Mutations in a minibinder designed against Rhodospirillum rubrum phosphopantetheine adenylyltransferase

The binder covered a largely hydrophobic surface of phosphopantetheine adenylyltransferase, an enzyme of coenzyme A biosynthesis, where a helical stretch lay beside a β-strand. All structures and effects described here were computational predictions, and none was confirmed by experiment.

Target sequence: MMPTERIAVYPGTFDPVTNGHLDIISRAARLVDRLTVGVAVNAGKGPLFSLEERVEMVRVAVDKLPTNGATITVVPFANLLMDFACAQGASMIFRGLRAISDFEYEFQMCGMNSRLNSKVETVFLMASERSQFISSRFVKEIGRLGGDIGGFVPAHVRDRLLDRFEEDAESA

Starting binder sequence (70 residues): GRYNLRVLRVVYEDRFREIPDLDAEEILLIVYSPAEATLSMAYYDVDDRLIEATLDLETGEVTREEYGTR

Predicted complex (target, then binder):
């Protein structure tokens, strides 16, 4: 193609995907031609959902997002973030920030990755006021206590969370 | 909630770097460009002006451009 296509990656564990993540995805998609939402295979200790569940919930959510001409794909990855970004042809990695206090830490982490490939920029998007307190951990904590999580996640994610909390309670 | 960030501070290659005098009420995005060694921040200030502040991480120099009012 004669004009260079703008391609970016937005990585995360998405355990589960939240309205905070979707806010970032929709805003990132407006800045590029193609956005790959990278679902990390390694979610650390004790993810609530399997990789397949996490990928499916993200795909359902992004299929419902208004299109602005950008192509959004959802791809699991297990390799180094920079290698994944390069394999996707990306020139940008998006990161969400819930608070500016997180930026100092995030900057140090992206500095380490940037030594691997200096041609990839990192774009930090601040969470909107509406979404700045939404995290997967917060949603899981509130939901386990019987709180209303419908404002923090899409309906299909809420339903999966409620089913999983019921399953866990029955196993105790 | 609105807040007023007055300075953004980072450590770059064991050196303190900062963007002072921000008066940032709403930060939109921050871009790190390692090839250029720059850190850029787009924000609305307390007067609702859209500002882009760019920090040269090698020299510590800051430039600012105003792009209008919301």
């Amino acid at each position: 193609m004669m004009p260079t296509e703008r391609i970016a990656v937005y990585p995360g564990t998405f355990d589960p995907v939240t309205n905070g993540h979707l806010d970032i995805i929709s805003r990132a998609a407006r800045l590029v031609d193609r956005l790959t939402v990278g679902v990390a295979v390694n979610a650390g200790k004790g993810p609530l959902f399997s990789l397949e569940e996490r990928v499916e919930m993200v795909r359902v959510a992004v299929d419902k997002l208004p299109t602005n001409g950008a192509t959004i794909t959802v791809v699991p990855f297990a390799n180094l973030l920079m290698d994944f970004a390069c394999a996707q042809g990306a020139s940008m990695i998006f990161r969400g920030l819930r608070a500016i206090s997180d930026f100092e830490y995030e900057f140090q982490m992206c500095g380490m990755n940037s030594r691997l490939n200096s041609k990839v920029e990192t774009v930090f998007l601040m969470a909107s006021e509406r979404s700045q307190f939404i995290s997967s951990r917060f949603v899981k904590e509130i939901g386990r206590l019987g709180g209303d999580i419908g404002g923090f996640v899409p309906a299909h994610v809420r339903d999966r969370l409620l089913d999983r909390f019921e399953e866990d309670a029955e196993s105790a | 909630g609105r807040y007023n960030l007055r300075v953004l501070r980072v450590v770059y290659e064991d050196r303190f770097r900062e963007i002072p005098d921000l008066d940032a009420e709403e930060i939109l995005l921050i871009v790190y460009s390692p090839a250029e060694a720059t850190l850029s921040m787009a924000y609305y200030d307390v007067d609702d002006r859209l500002i882009e502040a760019t920090l040269d991480l090698e020299t510590g120099e800051v430039t600012r451009e105003e792009y209008g009012t919301r």

On the target, the helical part of the site presented I100, F103, F107, C110 and S114, a loop carried S118, and the strand ran from E121 to M126. The binder's third strand paired with the target strand through backbone hydrogen bonds from I30 to F124 and from Y32 to T122. Binder residues L5, L8, V10 and L39 rested against the helical part. Each variant was made from the current lead, initially the starting design, and compared with it. Mutations always refer to the binder.

The first variant, L5→T, changed a loop leucine that lay against target I100. Predicted binding was essentially unchanged, and the starting design remained the lead. The threonine still reached I100, suggesting that a smaller, partly polar side chain was adequate here.

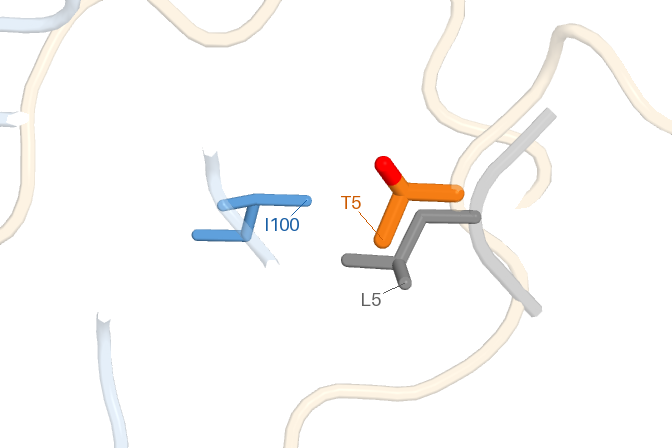
L5→T is shown beside target I100, with the old side chain in gray, the new one in orange and the target residue in blue. Throughout, dashed lines are the polar contacts of just the one model drawn; the text counts only contacts that most of the models share.

R2→L + Y32→Q combined a change at a loop arginine that had no consistent target contact with one at the third-strand tyrosine, which met target F107 and C110. This variant was predicted to bind more weakly and was dropped. Q32 kept the backbone hydrogen bond to T122 and the contact with F107 but lost C110, while L2 stayed unengaged. New contacts from binder Y3 to target I100 and from binder L57 to target F107 did not compensate. A polar amide may have suited this hydrophobic patch poorly, although its effect could not be separated from that of R2→L.

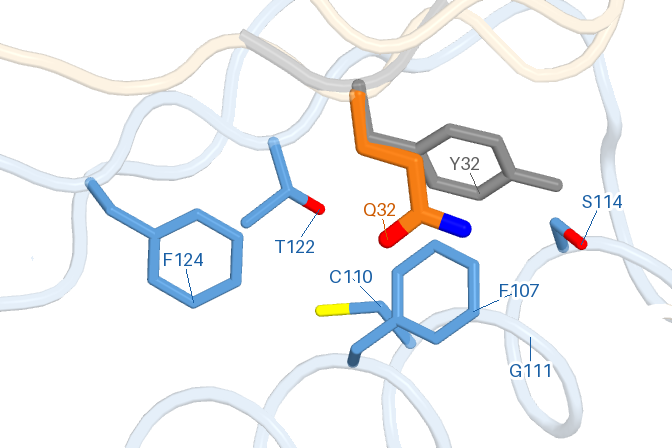
Y32→Q is shown with target F107, C110, G111, S114, T122 and F124.

In E36→R + D47→A, two acidic loop residues were replaced, neither of which had engaged the target consistently. Predicted binding was stronger, and the variant became the current lead, with both mutations carried forward. R36 formed a salt bridge with target E121, whereas A47 made no lasting contact. Replacing a negative charge near a target glutamate with a positive one was a plausible source of the gain, but D47→A also made the binder less acidic, and neither mutation was tested alone.

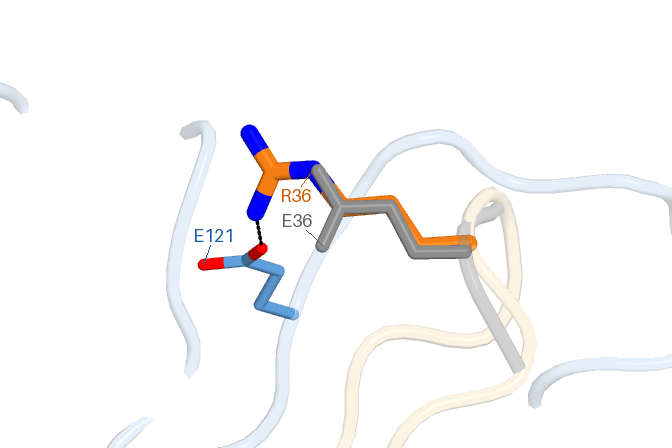
E36→R is shown with target E121.

S40→T added a methyl group to a fourth-strand serine that had no regular contact with the target. The change made no appreciable difference to predicted binding and was not kept. Threonine likewise stayed clear of the target, consistent with a position outside the interface.

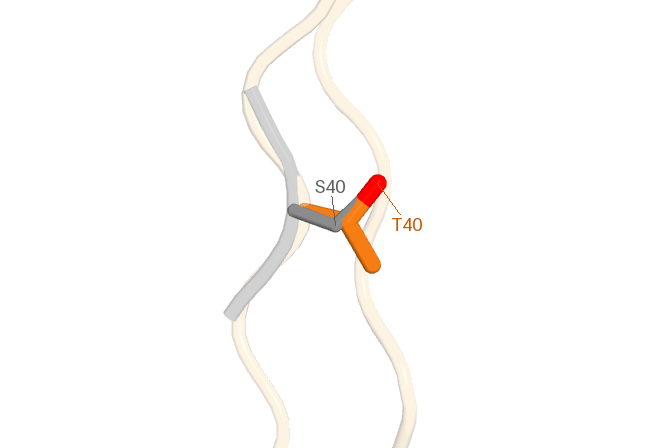
S40→T is shown with no target residue near enough to be drawn.

The next variant was L8→V + L29→P. L8, on the first strand, had rested against target I100 and F103, and L29, on the third, against target V123 and L125. Predicted binding was much weaker, and the pair was discarded. The variant could not be placed reliably on the target, so its contacts were unknown. Valine has a shorter reach than leucine, and proline lacks an amide hydrogen and tends to distort a β-strand, here the one that paired with the target. Either change, or both, could have been responsible.

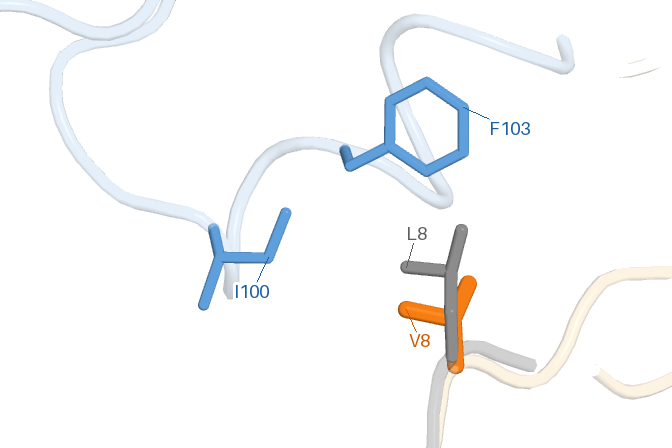
L8→V is shown with target I100 and F103, with the variant superimposed on the earlier design's pose.

A35→Y + L39→M altered a loop alanine that only grazed target S118 and a fourth-strand leucine that contacted both target F103 and F107. The computed result was weaker binding, and the lead was retained. Despite its size, Y35 also did no more than brush S118. M39 kept F103 but lost F107. A flexible, unbranched methionine may have fitted the two rings less well than leucine, though the tyrosine could also have carried a cost.

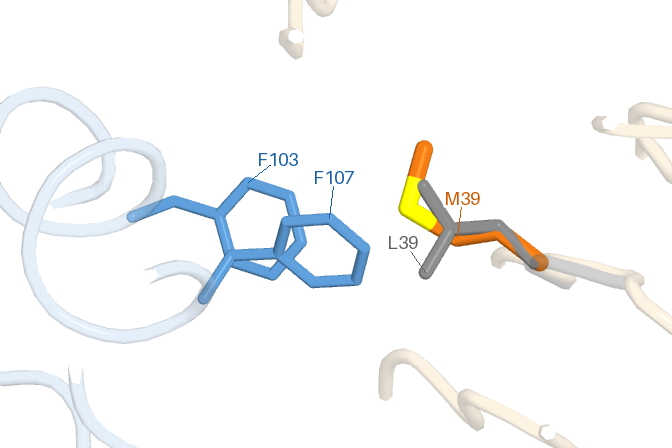
L39→M is shown with target F103 and F107.

V10→G + I30→V shortened two strand residues. V10 had touched target F103 and F107, while I30 had touched F103 and F124 and hydrogen-bonded to the F124 backbone. Predicted binding weakened sharply, with no dependable bound arrangement, and neither mutation was adopted. Both removed hydrophobic bulk next to target F103, and glycine is also a poor strand former. Lost packing and a less stable sheet were therefore possible explanations, but the share of each mutation was unresolved.

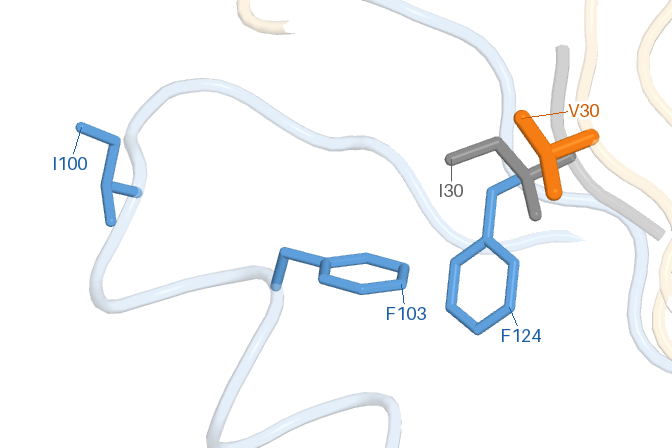
I30→V is shown with target I100, F103 and F124.

Y32→V replaced the tyrosine that contacted target F107 and C110 with a small β-branched residue. The variant was predicted to bind about as well as the current lead, which stayed in place. V32 preserved those contacts and the backbone hydrogen bond to T122, and it also reached F103 and F124. Elsewhere, binder L57 gained target F107 and binder L29 lost target V123. An aromatic ring thus appeared unnecessary at position 32. Taken with the glutamine variant, this suggested that hydrophobic character mattered more than size. The additional contacts brought no predicted advantage.

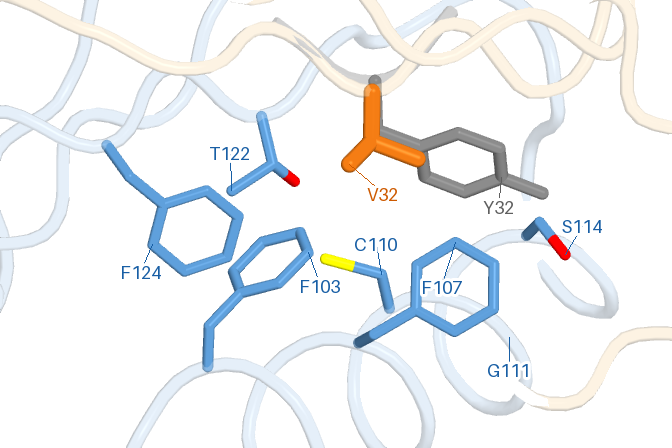
Y32→V is shown with target F103, F107, C110, G111, S114, T122 and F124.

V31→F enlarged a third-strand valine that sat against target E121 and V123. Much weaker binding was predicted, and the mutation was rejected. F31 touched the same target residues, and binder P34 added a contact with E121, so the contacts alone did not explain the loss. One possibility was that the bulky ring fitted poorly where the binder and target strands ran side by side.

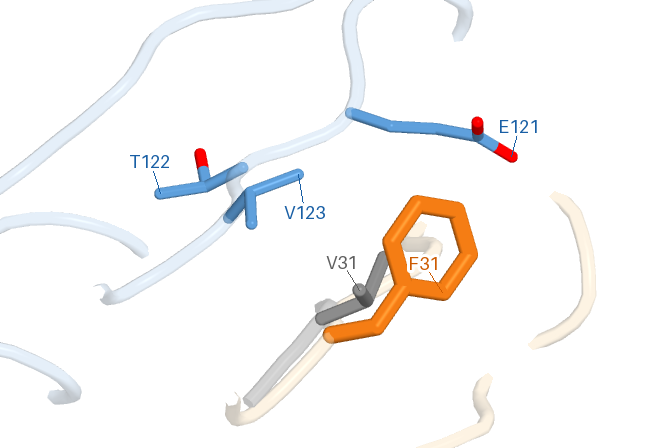
V31→F is shown with target E121, T122 and V123.

P34→M changed the loop proline just beyond the third strand, which had rested on target S114. Predicted binding fell far below that of the current lead, and the proline was kept. No reliable complex was obtained for the variant. Proline restricts the backbone and may have held this loop in a shape that matched the target, a role that a long, flexible methionine would be unlikely to fill.

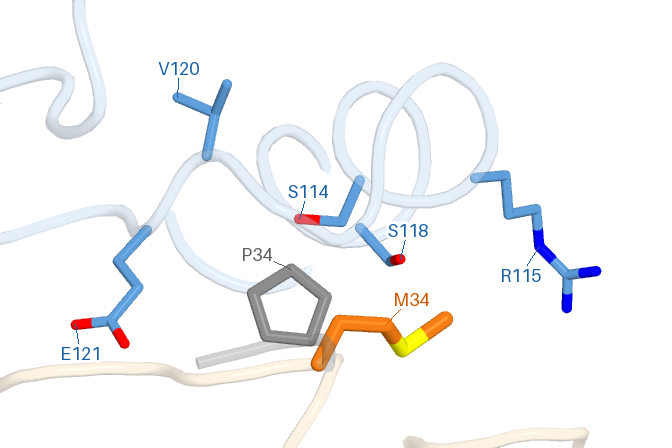
P34→M is shown with target S114, R115, S118, V120 and E121.

L28→M concerned a third-strand leucine with only marginal contacts to target R27, F124, L125 and M126. Predicted binding held roughly level, so the lead did not change. The methionine was equally peripheral to the same residues, and the neighboring binder L29 lost its contact with target V123. The position seemed to tolerate an exchange between hydrophobic side chains of similar size.

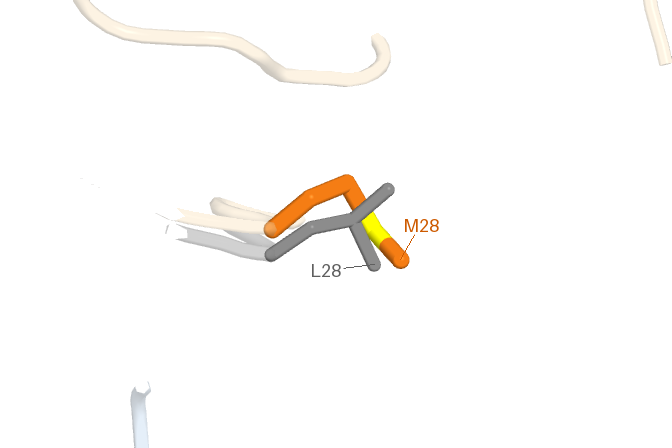
L28→M is shown with no target residue within drawing range.

V11→W + I30→D paired a mutation at a first-strand valine, which only skimmed target F107 and Q108, with another at the isoleucine lying against target F103 and F124. The variant was far weaker in predicted binding and was set aside. Its position on the target was too uncertain for contacts to be assigned. Aspartate would have put a charge among aromatic side chains and is unfavorable in a strand, while tryptophan might have crowded the target helix. As with I30→V, the accompanying mutation prevented a firm conclusion about position 30.

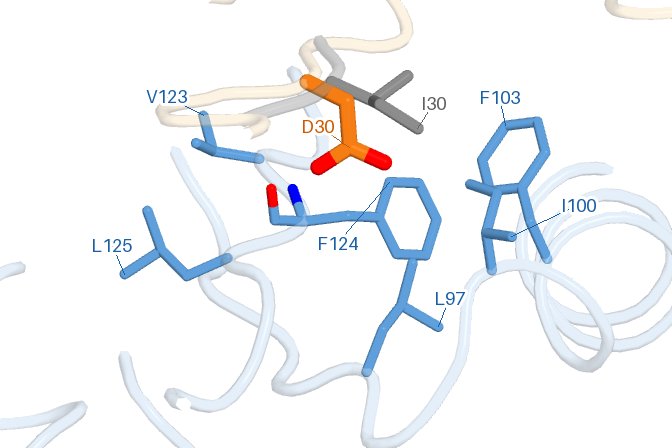
I30→D is shown with target L97, I100, F103, V123, F124 and L125, with the variant overlaid on the earlier design's pose.

L39→I exchanged the leucine touching target F103 and F107 for its isomer. Predicted binding was comparable, and the leucine stayed in the lead. I39 maintained contact with both rings, and binder L57 also came against F107. Unlike the methionine tried earlier, both branched residues spanned the two phenylalanines, which may have been what this position required.

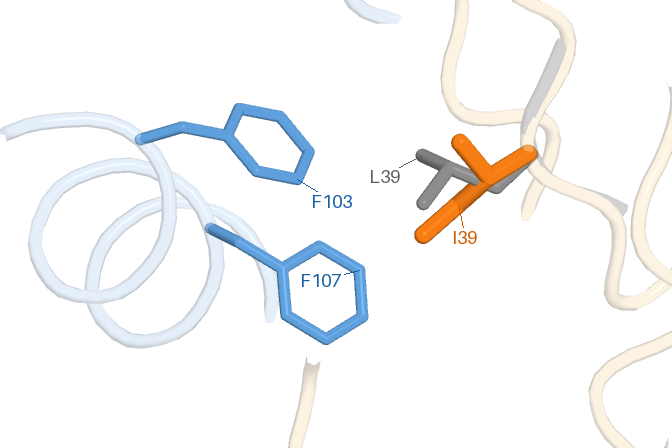
L39→I is shown with target F103 and F107.

R36→K substituted lysine for the loop arginine that formed the salt bridge with target E121. There was little change in predicted binding, and arginine was retained. K36 made no persistent contact with the target, so the salt bridge itself appeared dispensable. The earlier gain from E36→R + D47→A may instead have reflected a general electrostatic benefit, relief of repulsion from E121, or the change at position 47.

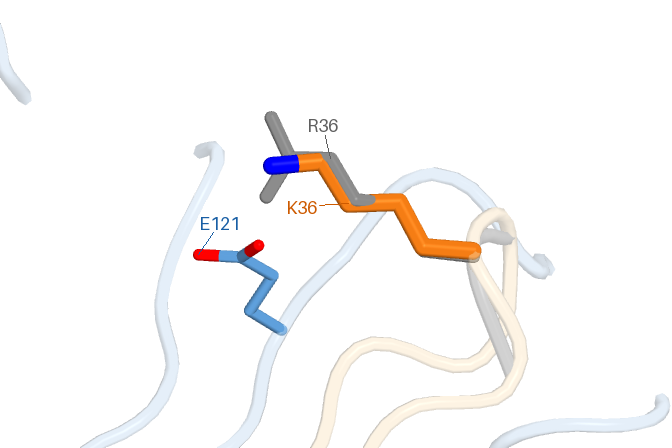
R36→K is shown with target E121.

L29→A truncated the third-strand leucine that lay across target V123 and L125. Predicted binding became weaker, and the variant was not pursued. The alanine made only glancing contact with F124 and L125. The leucine had probably supplied useful hydrophobic cover for the target strand. This loss was smaller than that of L8→V + L29→P, in which the backbone chemistry and a second position had also changed.

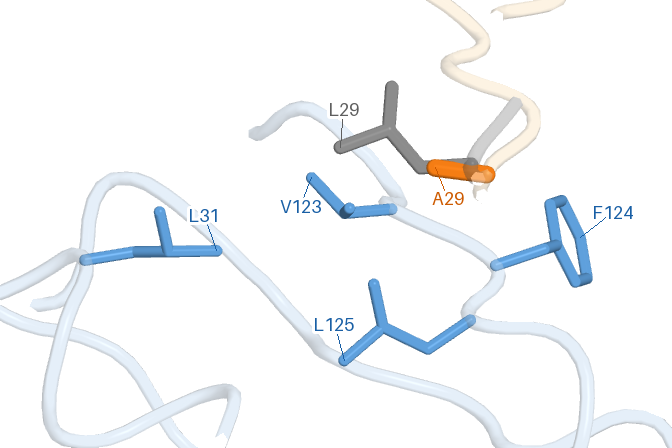
L29→A is shown with target L31, V123, F124 and L125.

V10→A trimmed the first-strand valine that met target F103 and F107. Binding was predicted to be weaker than for the current lead, which was kept. A10 no longer engaged the target consistently, and target I100 lost its contact with binder I27 while gaining one with binder V7. Alanine was apparently too short to reach the aromatic pair, in agreement with the result for the variant that had glycine here.

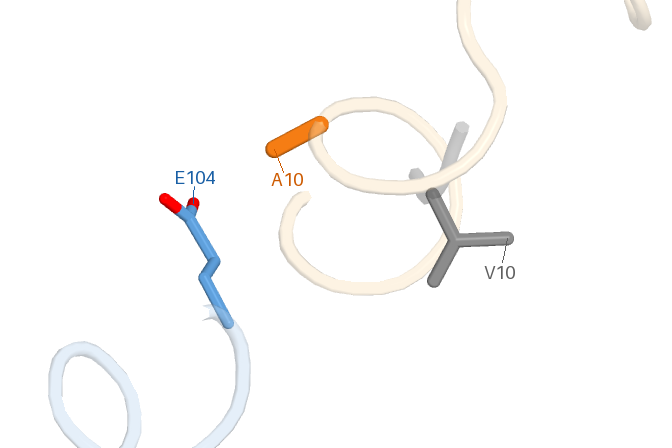
V10→A is shown with target E104, with the old binder superimposed on the new pose.

L8→A shortened the first-strand leucine that contacted target I100 and F103. This mutation caused a large drop in predicted binding and was discarded. A8 had no sustained target contact, and binder L29 also lost both V123 and L125. Because the effect extended to another strand, L8 probably helped to seat the binder as a whole. Shortening it may therefore have contributed to the result for L8→V + L29→P as well.

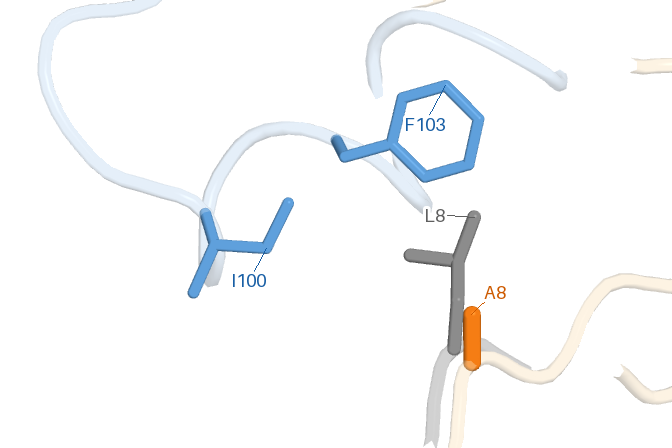
L8→A is shown with target I100 and F103.

F16→E placed an acidic residue on the second strand, at a phenylalanine that had no consistent target contact. Predicted binding was much stronger, and this variant became the current lead. E16 did not engage the target either. Elsewhere, binder P34 gained target V120 and binder L57 gained target F107, while binder L29 lost target V123. These shifts did not readily explain so large a gain, since the changes at L57 and L29 had also occurred with Y32→V without benefit. An indirect effect on the binder's fold or placement, perhaps from replacing an exposed hydrophobic group, was possible but unproven.

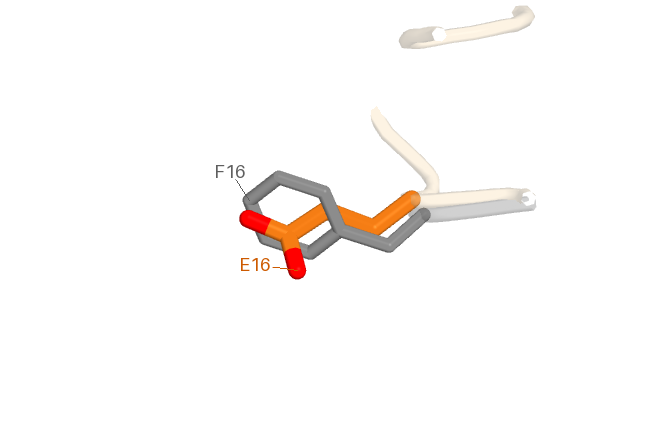
F16→E is shown with no target residue close enough to appear.

The best design overall was thus F16→E + E36→R + D47→A. Its interface was modelled with confidence, and its predicted binding was much stronger than that of the starting design.

Final binder sequence: GRYNLRVLRVVYEDREREIPDLDAEEILLIVYSPARATLSMAYYDVADRLIEATLDLETGEVTREEYGTR

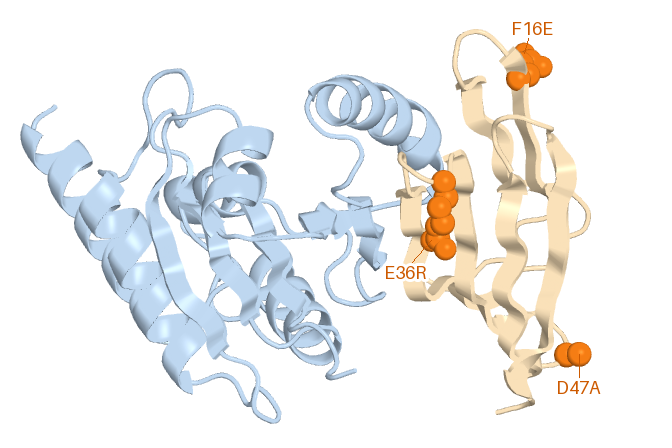
The whole final complex is shown with the target in pale blue, the binder in pale orange and the side chains that differ from the start as orange spheres.

Overall, the predictions favored a binder that paired a strand with the target backbone at T122 and F124 and covered target I100, F103 and F107 with hydrophobic side chains. Single mutations supported leucine at binder position 8 against I100 and F103, valine at 10 against F103 and F107, leucine at 29 over the target strand, a compact valine at 31 and proline at 34. Isoleucine at 30 was also central to the modelled interface, although it was changed only in combinations. Position 32 accepted tyrosine or valine, position 39 leucine or isoleucine, and positions 5, 28 and 40 the modest substitutions tried. Near target E121, either arginine or lysine served at binder position 36, and away from the interface glutamate was strongly preferred to phenylalanine at 16.

The predictions disfavored truncating binder positions 8, 10 or 29, placing a bulky ring at 31 and exchanging the proline at 34 for methionine. Less certainly, because the evidence came from paired mutations, they also argued against proline or glycine in the contacting strands and against polar or charged side chains facing the target's aromatic patch.